# Side-chain replacements in a minibinder for an Acinetobacter DUF4303 protein

This site on a DUF4303 domain-containing protein from Acinetobacter posed a mixed chemical problem: aromatic rings, which favor burial, lay among acidic side chains, which are costly to take out of water. A 63-residue minibinder had to contend with both. All structures and binding effects described here were computed, not measured.

Target sequence: MREDHLYSVIYQDIQEALAEIQQLTQDQHLCALGLGMVEDLCGFFYVGCTIENLKSFEDVYEAWWISEWQYSSTANNHTHDAIMALYEALGKQCTDEQYIALREHYQNTIIQALQDLRDAGKLKNKQGEEIMVIIQYADSFDEDFEESSFAQINPEFLVPLFKNRFKQKSGENLYDYLLQKIAV

Starting binder: MRIPSKELFSALILFYRLVKKGKLTEEEFEAYKEFFEEYGPDDEEAREVYERAKEIYLERKAR

Here is the predicted structure of the unmutated complex.
Amino acid sequence: MREDHLYSVIYQDIQEALAEIQQLTQDQHLCALGLGMVEDLCGFFYVGCTIENLKSFEDVYEAWWISEWQYSSTANNHTHDAIMALYEALGKQCTDEQYIALREHYQNTIIQALQDLRDAGKLKNKQGEEIMVIIQYADSFDEDFEESSFAQINPEFLVPLFKNRFKQKSGENLYDYLLQKIAV
Amino acid sequence: MRIPSKELFSALILFYRLVKKGKLTEEEFEAYKEFFEEYGPDDEEAREVYERAKEIYLERKAR
Repeated sequence: MREDHLYSVIYQDIQEALAEIQQLTQDQHLCALGLGMVEDLCGFFYVGCTIENLKSFEDVYEAWWISEWQYSSTANNHTHDAIMALYEALGKQCTDEQYIALREHYQNTIIQALQDLRDAGKLKNKQGEEIMVIIQYADSFDEDFEESSFAQINPEFLVPLFKNRFKQKSGENLYDYLLQKIAV
Repeated sequence: MRIPSKELFSALILFYRLVKKGKLTEEEFEAYKEFFEEYGPDDEEAREVYERAKEIYLERKAR
């Protein structure tokens, strides 16, 4: 019951945030939605990046730091309330194993909601093009989670480009790929 | 071209972000600097990023 609630609020919150970001970027080429996880088991902040916004970054290290993306949603964050309720239900004496299990459940639920939204055709820009989704912790860097979540929620052909995202001189990185696609 | 070890690269990303936001204390800067001087980014691009971030910090400090 409560787990079904977590999924439902995540699914709905993402849609509302994306709709607002699509509206804010309707005159540009929205290429990505960012879901920023605030320390541990808080909800999300939601950000969007356009091809035009990508051009403004000094390097790939700044470009793939989603907290710096230009567009942010002001939508309500029911996910925050739902995950906080589950965390509080563990109590002050919760074990590390209970915490890790809840964190994994939270991460897996986010990934499942995004997969379902992708399958429903709801992760597109106003031009009808698929957008990327990047999940990132705001106050830490978890490269393995960023790469594994990316691979599960985005088109497969982008995965090698994402893995190279910090290799500015490679020519086979995500930044160069995206800018070349639009420059035509 | 060599990719930094997982631990080294994560430290580089965090250092870069703290420098860019101006949130790095002098104590933290010296800790990162000591870490990179001992273990060093082996990759040329990663080394260039480290030196650029270090320069940004030092220029702000000198002001």

The binder began with helices 1 and 3 facing the site. Its Phe9 and Ile13 lay against target Tyr61, Phe141 and Phe166, while its Lys6, Lys20 and Arg52 paired with target Asp144, Glu58 and Asp59, respectively. Each design was made from the running best, and its replacements were carried forward only if predicted binding improved.

## M1G+K21R

The M1G+K21R variant showed better predicted binding and became the running best. On binder helix 1, Lys21 had rested against target Trp65. Arg21 kept that contact and added a salt bridge to target Glu68, plausibly through its longer reach. Binder position 1, in a loop, made no lasting contact as either residue, so Arg21 was the likelier contributor, though it was not tested alone.

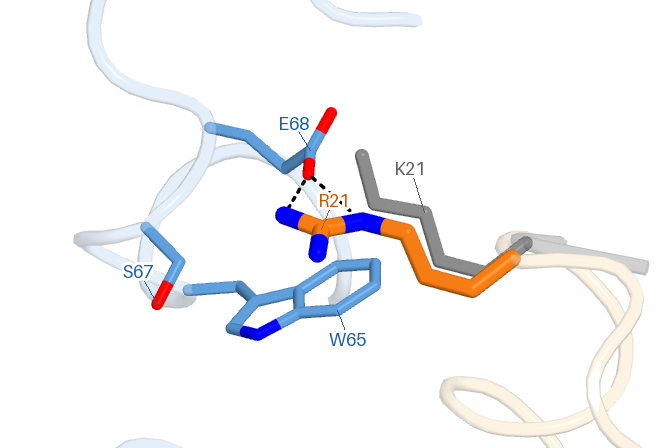
K21R, with the old side chain in gray, the new one in orange, and target Trp65, Ser67 and Glu68 in blue. In every panel, a dashed line is a polar contact in that particular model; only those that persist from model to model count as bonds in the text.

## I13L+E45R+V49L

With I13L+E45R+V49L, predicted affinity improved, and all three replacements were carried forward. On binder helix 3, Glu45 had touched target Lys167 and Lys169 and hydrogen-bonded to the backbone there. Arg45 instead formed a salt bridge with target Glu143. Binder Leu49 kept valine's contact with target Tyr61, while Leu13, on helix 1, retained target Tyr61 and Phe141 but left Phe166.

The surrounding contacts shifted too. Binder Tyr16 settled against target Asp59 and gained a hydrogen bond to the Glu62 backbone, and binder Arg52 reached target Tyr61. Binder Phe9, Leu14 and Glu48 lost contact with target Tyr61, Phe141 and Lys169, respectively. Reversing a negative charge may have suited this acidic site, but no single replacement could be credited.

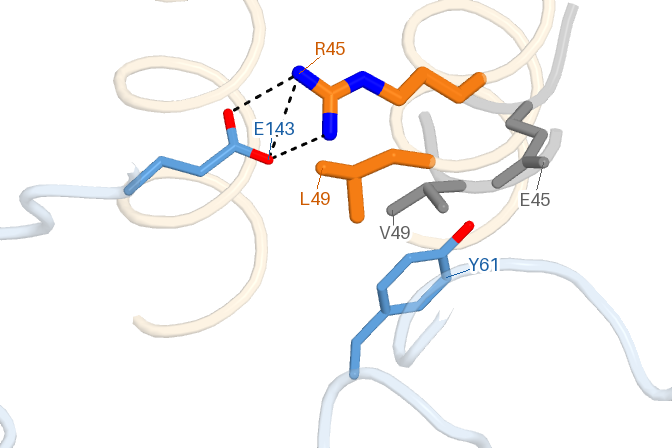
E45R and V49L near target Tyr61 and Glu143, with the old binder superimposed on the new pose.

## K6S+F9Y+L13V

In the model, K6S+F9Y+L13V looked like a far worse binder than the running best. It could not be placed reliably, leaving only the old contacts of these helix 1 positions to interpret. Serine removed the charge that had paired with target Asp144, tyrosine added a hydroxyl near target Phe141 and Phe166, and valine offered less reach toward target Tyr61 and Phe141. Any of these could have contributed.

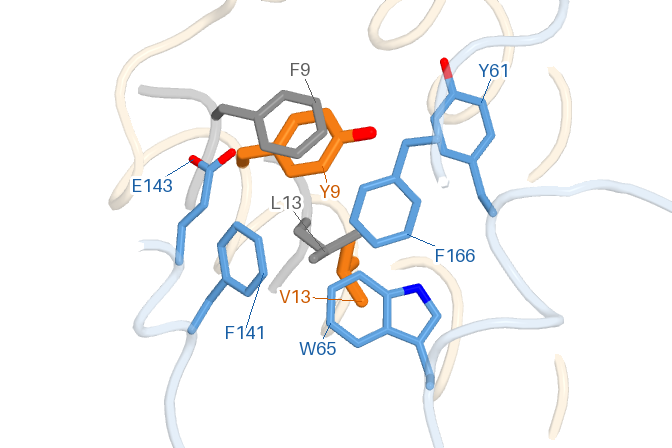
F9Y and L13V with target Tyr61, Trp65, Phe141, Glu143 and Phe166.

## S10A

Put simply, S10A was predicted to leave the binder sticking about as before, and it was not kept. On binder helix 1, Ser10 had only grazed target Phe141, whereas alanine sat against it. That small nonpolar contact apparently brought no net benefit.

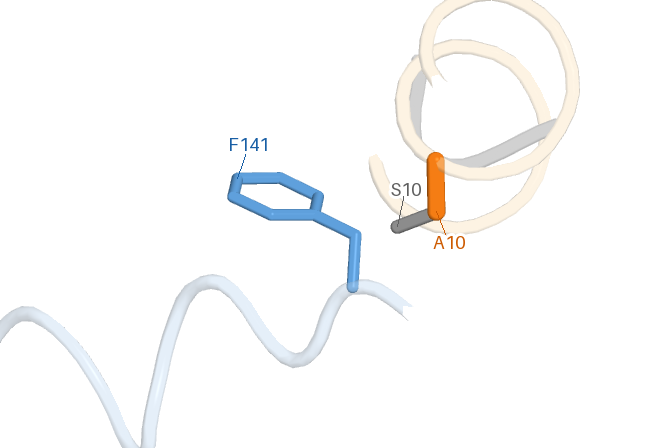
S10A beside target Phe141.

## R63Q

With R63Q, the binder was expected to grip the target about the same, so Arg63 stayed. Neither side chain at the binder's C-terminus engaged the target consistently, which probably explained why losing the charge mattered little.

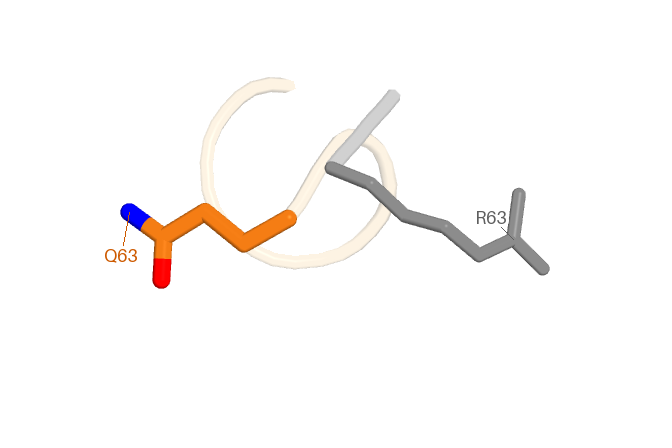
R63Q, with no target residue near enough to be shown.

## L13P+E48R

The model suggested that L13P+E48R severely hindered recognition of the target, and it gave no dependable bound arrangement. Binder Leu13 had nestled against target Tyr61 and Phe141, while Glu48, on binder helix 3, had only brushed target Tyr61 and Gln168. Proline lacks a backbone amide hydrogen and may have distorted helix 1, although its effect was not separated from the charge reversal.

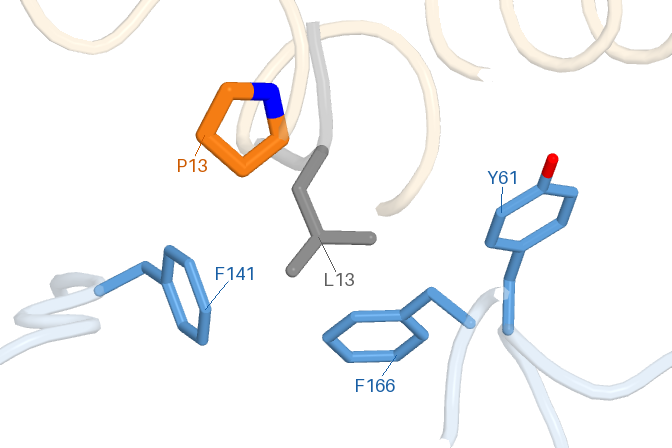
L13P near target Tyr61, Phe141 and Phe166, with the variant superimposed on the earlier pose.

## R2T

The R2T variant showed essentially unchanged computed binding and was set aside. Position 2 lay in the binder's N-terminal loop, where arginine had no persistent target contact to lose and threonine gained none.

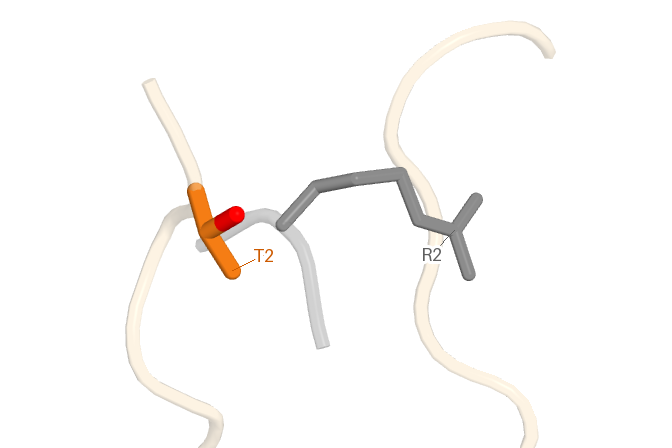
R2T, with no target residue within drawing distance.

## F9Y+S10L+L49V

Predicted affinity worsened sharply with F9Y+S10L+L49V, and the binder's placement became uncertain. Binder Phe9 had lain against target Phe141 and Phe166, with binder Ser10 at the edge of Phe141, so an added hydroxyl and a bulky leucine may have crowded that patch. Binder Val49 had touched target Tyr61 in the starting design, making its return a less obvious cause.

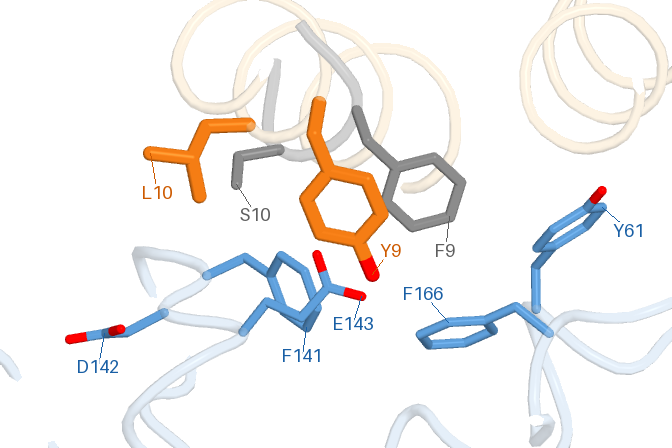
F9Y and S10L overlaid on the earlier pose, near target Tyr61, Phe141, Glu143 and Phe166.

## F9M+K20L

The modelled F9M+K20L variant looked much weaker than the running best and had no reliable binding position. On helix 1, binder Lys20 had formed salt bridges with target Glu58 and Glu62 and leaned on Trp65. Leucine could not pair with those acids, and methionine removed the ring facing target Phe141 and Phe166. Either loss might have been costly.

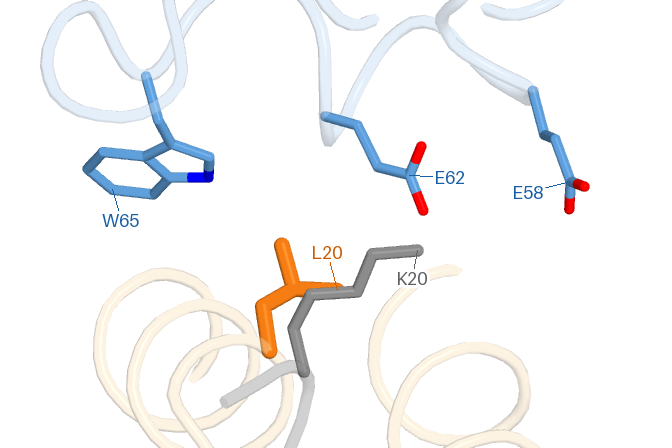
K20L with target Glu58, Glu62 and Trp65.

## S10V+R52I

S10V+R52I was predicted to make the binder stick far less tightly, with its new contacts unresolved. On helix 3, binder Arg52 had bridged to target Glu58 and Asp59 while lying against Tyr61. Isoleucine lacked both its charge and its reach. Valine, branched close to the backbone, may also have fitted poorly in helix 1 beside target Phe141.

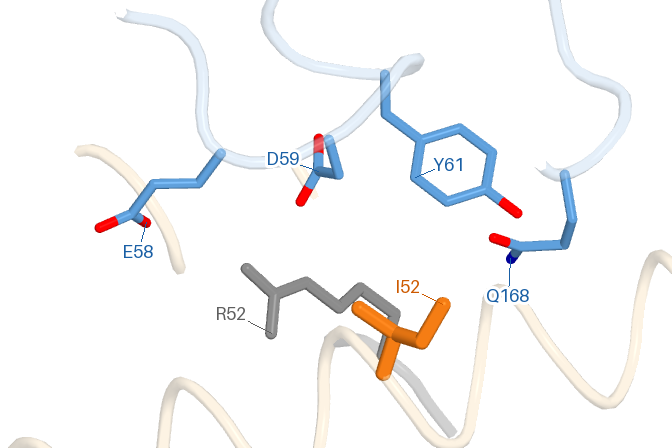
R52I overlaid on the earlier pose, with target Glu58, Asp59, Tyr61 and Gln168.

## F9L

With F9L, the binder's computed grip was far worse, and no trustworthy complex emerged. This design isolated binder position 9. Leucine preserved hydrophobic character, so the result suggested that target Phe141 and Phe166 favored the size and flat aromatic surface of phenylalanine.

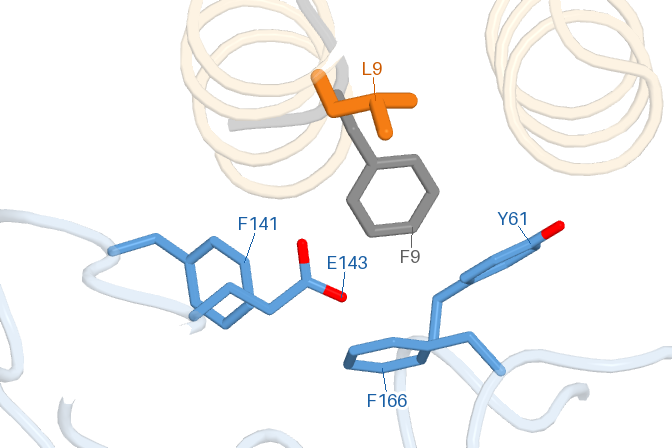
F9L overlaid on the earlier pose, among target Tyr61, Phe141, Glu143 and Phe166.

## L14Y+Y16I

The model suggested that L14Y+Y16I greatly impaired recognition, leaving the binding geometry in doubt. On helix 1, binder Tyr16 had lain against target Asp59, Tyr61 and Glu62, hydrogen-bonding to Asp59 and the Glu62 backbone. Isoleucine's side chain could not form such bonds. Tyrosine at binder position 14 also added bulk where leucine had met target Ser140, a possible further cost.

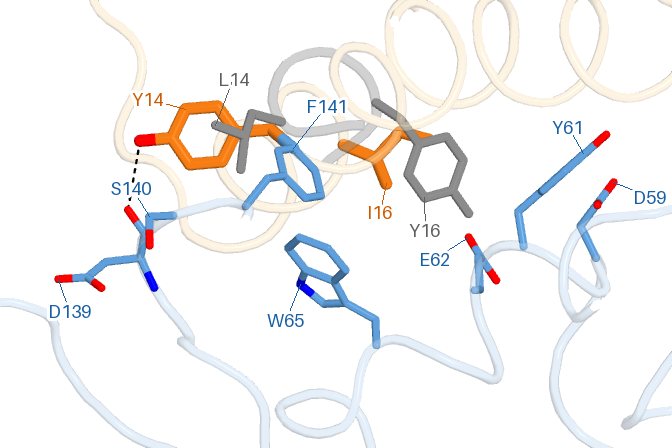
Y16I and L14Y with target residues including Asp59, Tyr61, Glu62 and Ser140.

## Y16H

The Y16H variant showed much poorer predicted binding and could not be positioned with confidence. Histidine offered both a ring and hydrogen-bonding groups, but it was probably too short to reproduce binder Tyr16's links to target Asp59 and the Glu62 backbone.

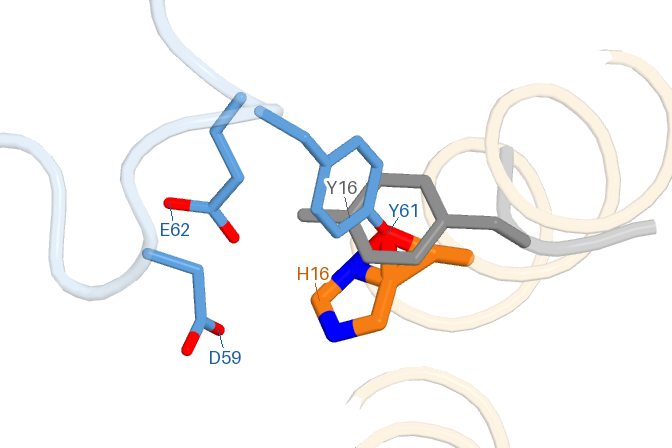
Y16H beside target Asp59, Tyr61 and Glu62.

## K6P+R17M

Modelled affinity fell steeply with K6P+R17M. On binder helix 1, Pro6 lost lysine's salt bridge to target Asp144 and only skimmed Glu143, while Met17 kept arginine's contact with target Trp65. Binder Tyr16 lost its hydrogen bond to the target Glu62 backbone, and binder Lys20 parted from target Trp65. Reduced positive charge, helix strain from proline, or both may have been responsible.

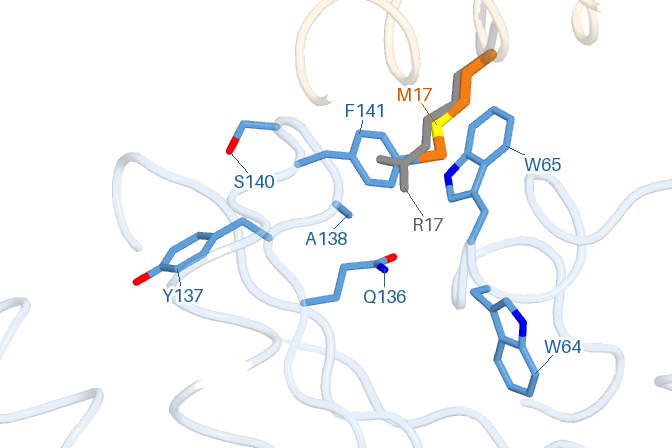
R17M with target residues including Trp64, Trp65, Ser140 and Phe141.

## K20M+R52H

K20M+R52H looked far worse than the running best in the prediction, which settled on no convincing pose. Between them, binder Lys20 and Arg52 had paired with target Glu58, Asp59 and Glu62. Neutral methionine and the shorter, mostly uncharged histidine probably left that acidic cluster without counter-charges.

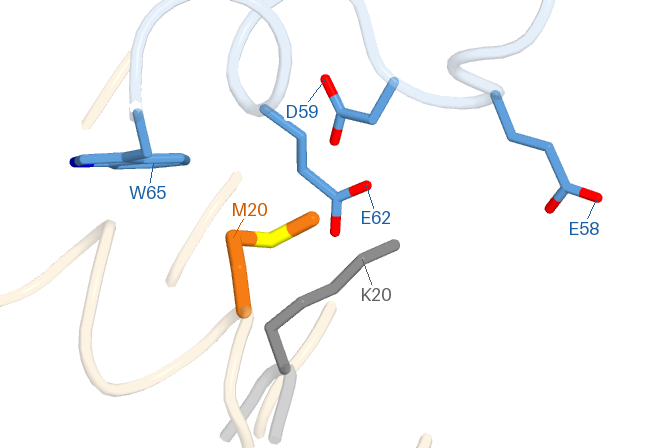
K20M with target Glu58, Asp59, Glu62 and Trp65.

## R17E+R52Q

R17E+R52Q was expected to make the binder stick much less tightly, and its contacts could not be assigned. Glutamate brought negative charge to an already acidic site, where binder Arg17 had rested on target Trp65. Glutamine could not preserve binder Arg52's salt bridges to target Glu58 and Asp59. The share due to each remained unknown.

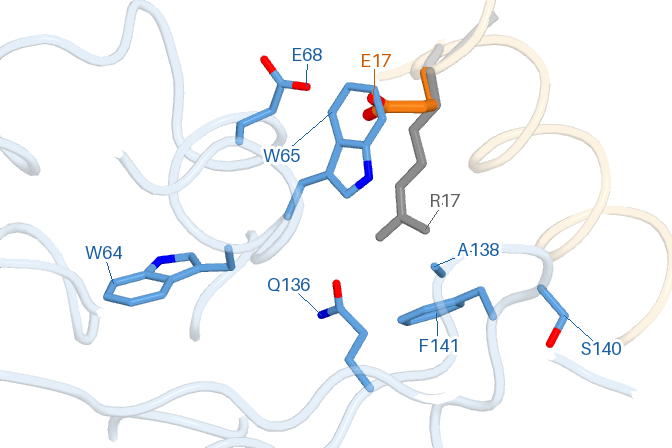
R17E overlaid on the earlier pose, near target Trp64, Trp65, Glu68 and Phe141.

## K54A

With K54A, the binder was predicted to grip the target better, and the replacement was kept. Neither lysine nor alanine at this helix 3 position made sustained target contact, and the only contact change was that binder Lys20 no longer leaned on target Trp65. The contacts did not explain the gain, although alanine may have stabilized the helix.

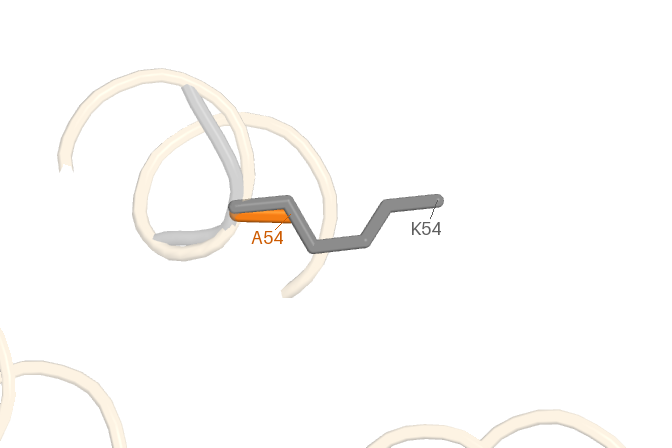
K54A, with no target residue close enough to appear.

## The combined design: M1G+I13L+K21R+E45R+V49L+K54A

The best design overall was: GRIPSKELFSALLLFYRLVKRGKLTEEEFEAYKEFFEEYGPDDERARELYERAAEIYLERKAR

It was predicted to bind far better than the starting design, with a confidently modelled interface.

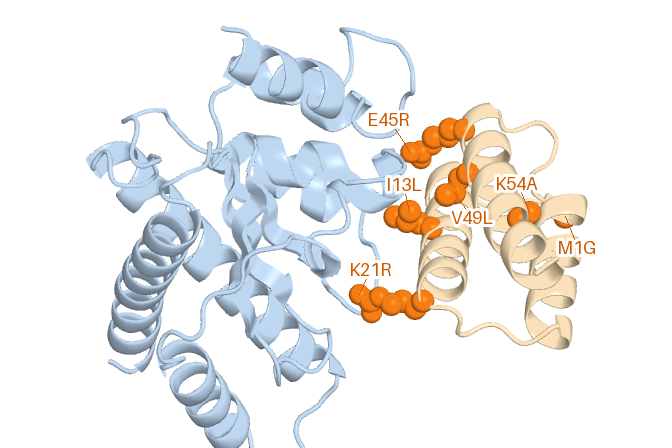
The whole final complex, with the target in pale blue, the binder in pale orange, and side chains that differ from the start as orange spheres.

## What the predictions favored

The predictions favored a nonpolar center bordered by positive charge. Binder Phe9, Leu13 and Leu49 together covered target Tyr61, Phe141 and Phe166, while binder Tyr16 hydrogen-bonded to target Asp59 and the Glu62 backbone. The clearest evidence supported phenylalanine at 9 and tyrosine at 16, where single replacements caused large predicted losses.

Around that center, the models favored long basic side chains, though this evidence came from combined replacements. Binder Lys6 and Arg45 met target Asp144 and Glu143, and binder Lys20 and Arg52 served the target's Glu58, Asp59 and Glu62 cluster. Binder Arg17 and Arg21 lay against target Trp65, with Arg21 also reaching target Glu68.

Binder position 10 accepted serine or alanine, whereas larger residues appeared only in much poorer combinations, and the single replacements near the chain ends mattered little. The predictions argued against shrinking the rings at 9 and 16, putting proline in helix 1, or neutralizing or reversing the positive charges that faced the target.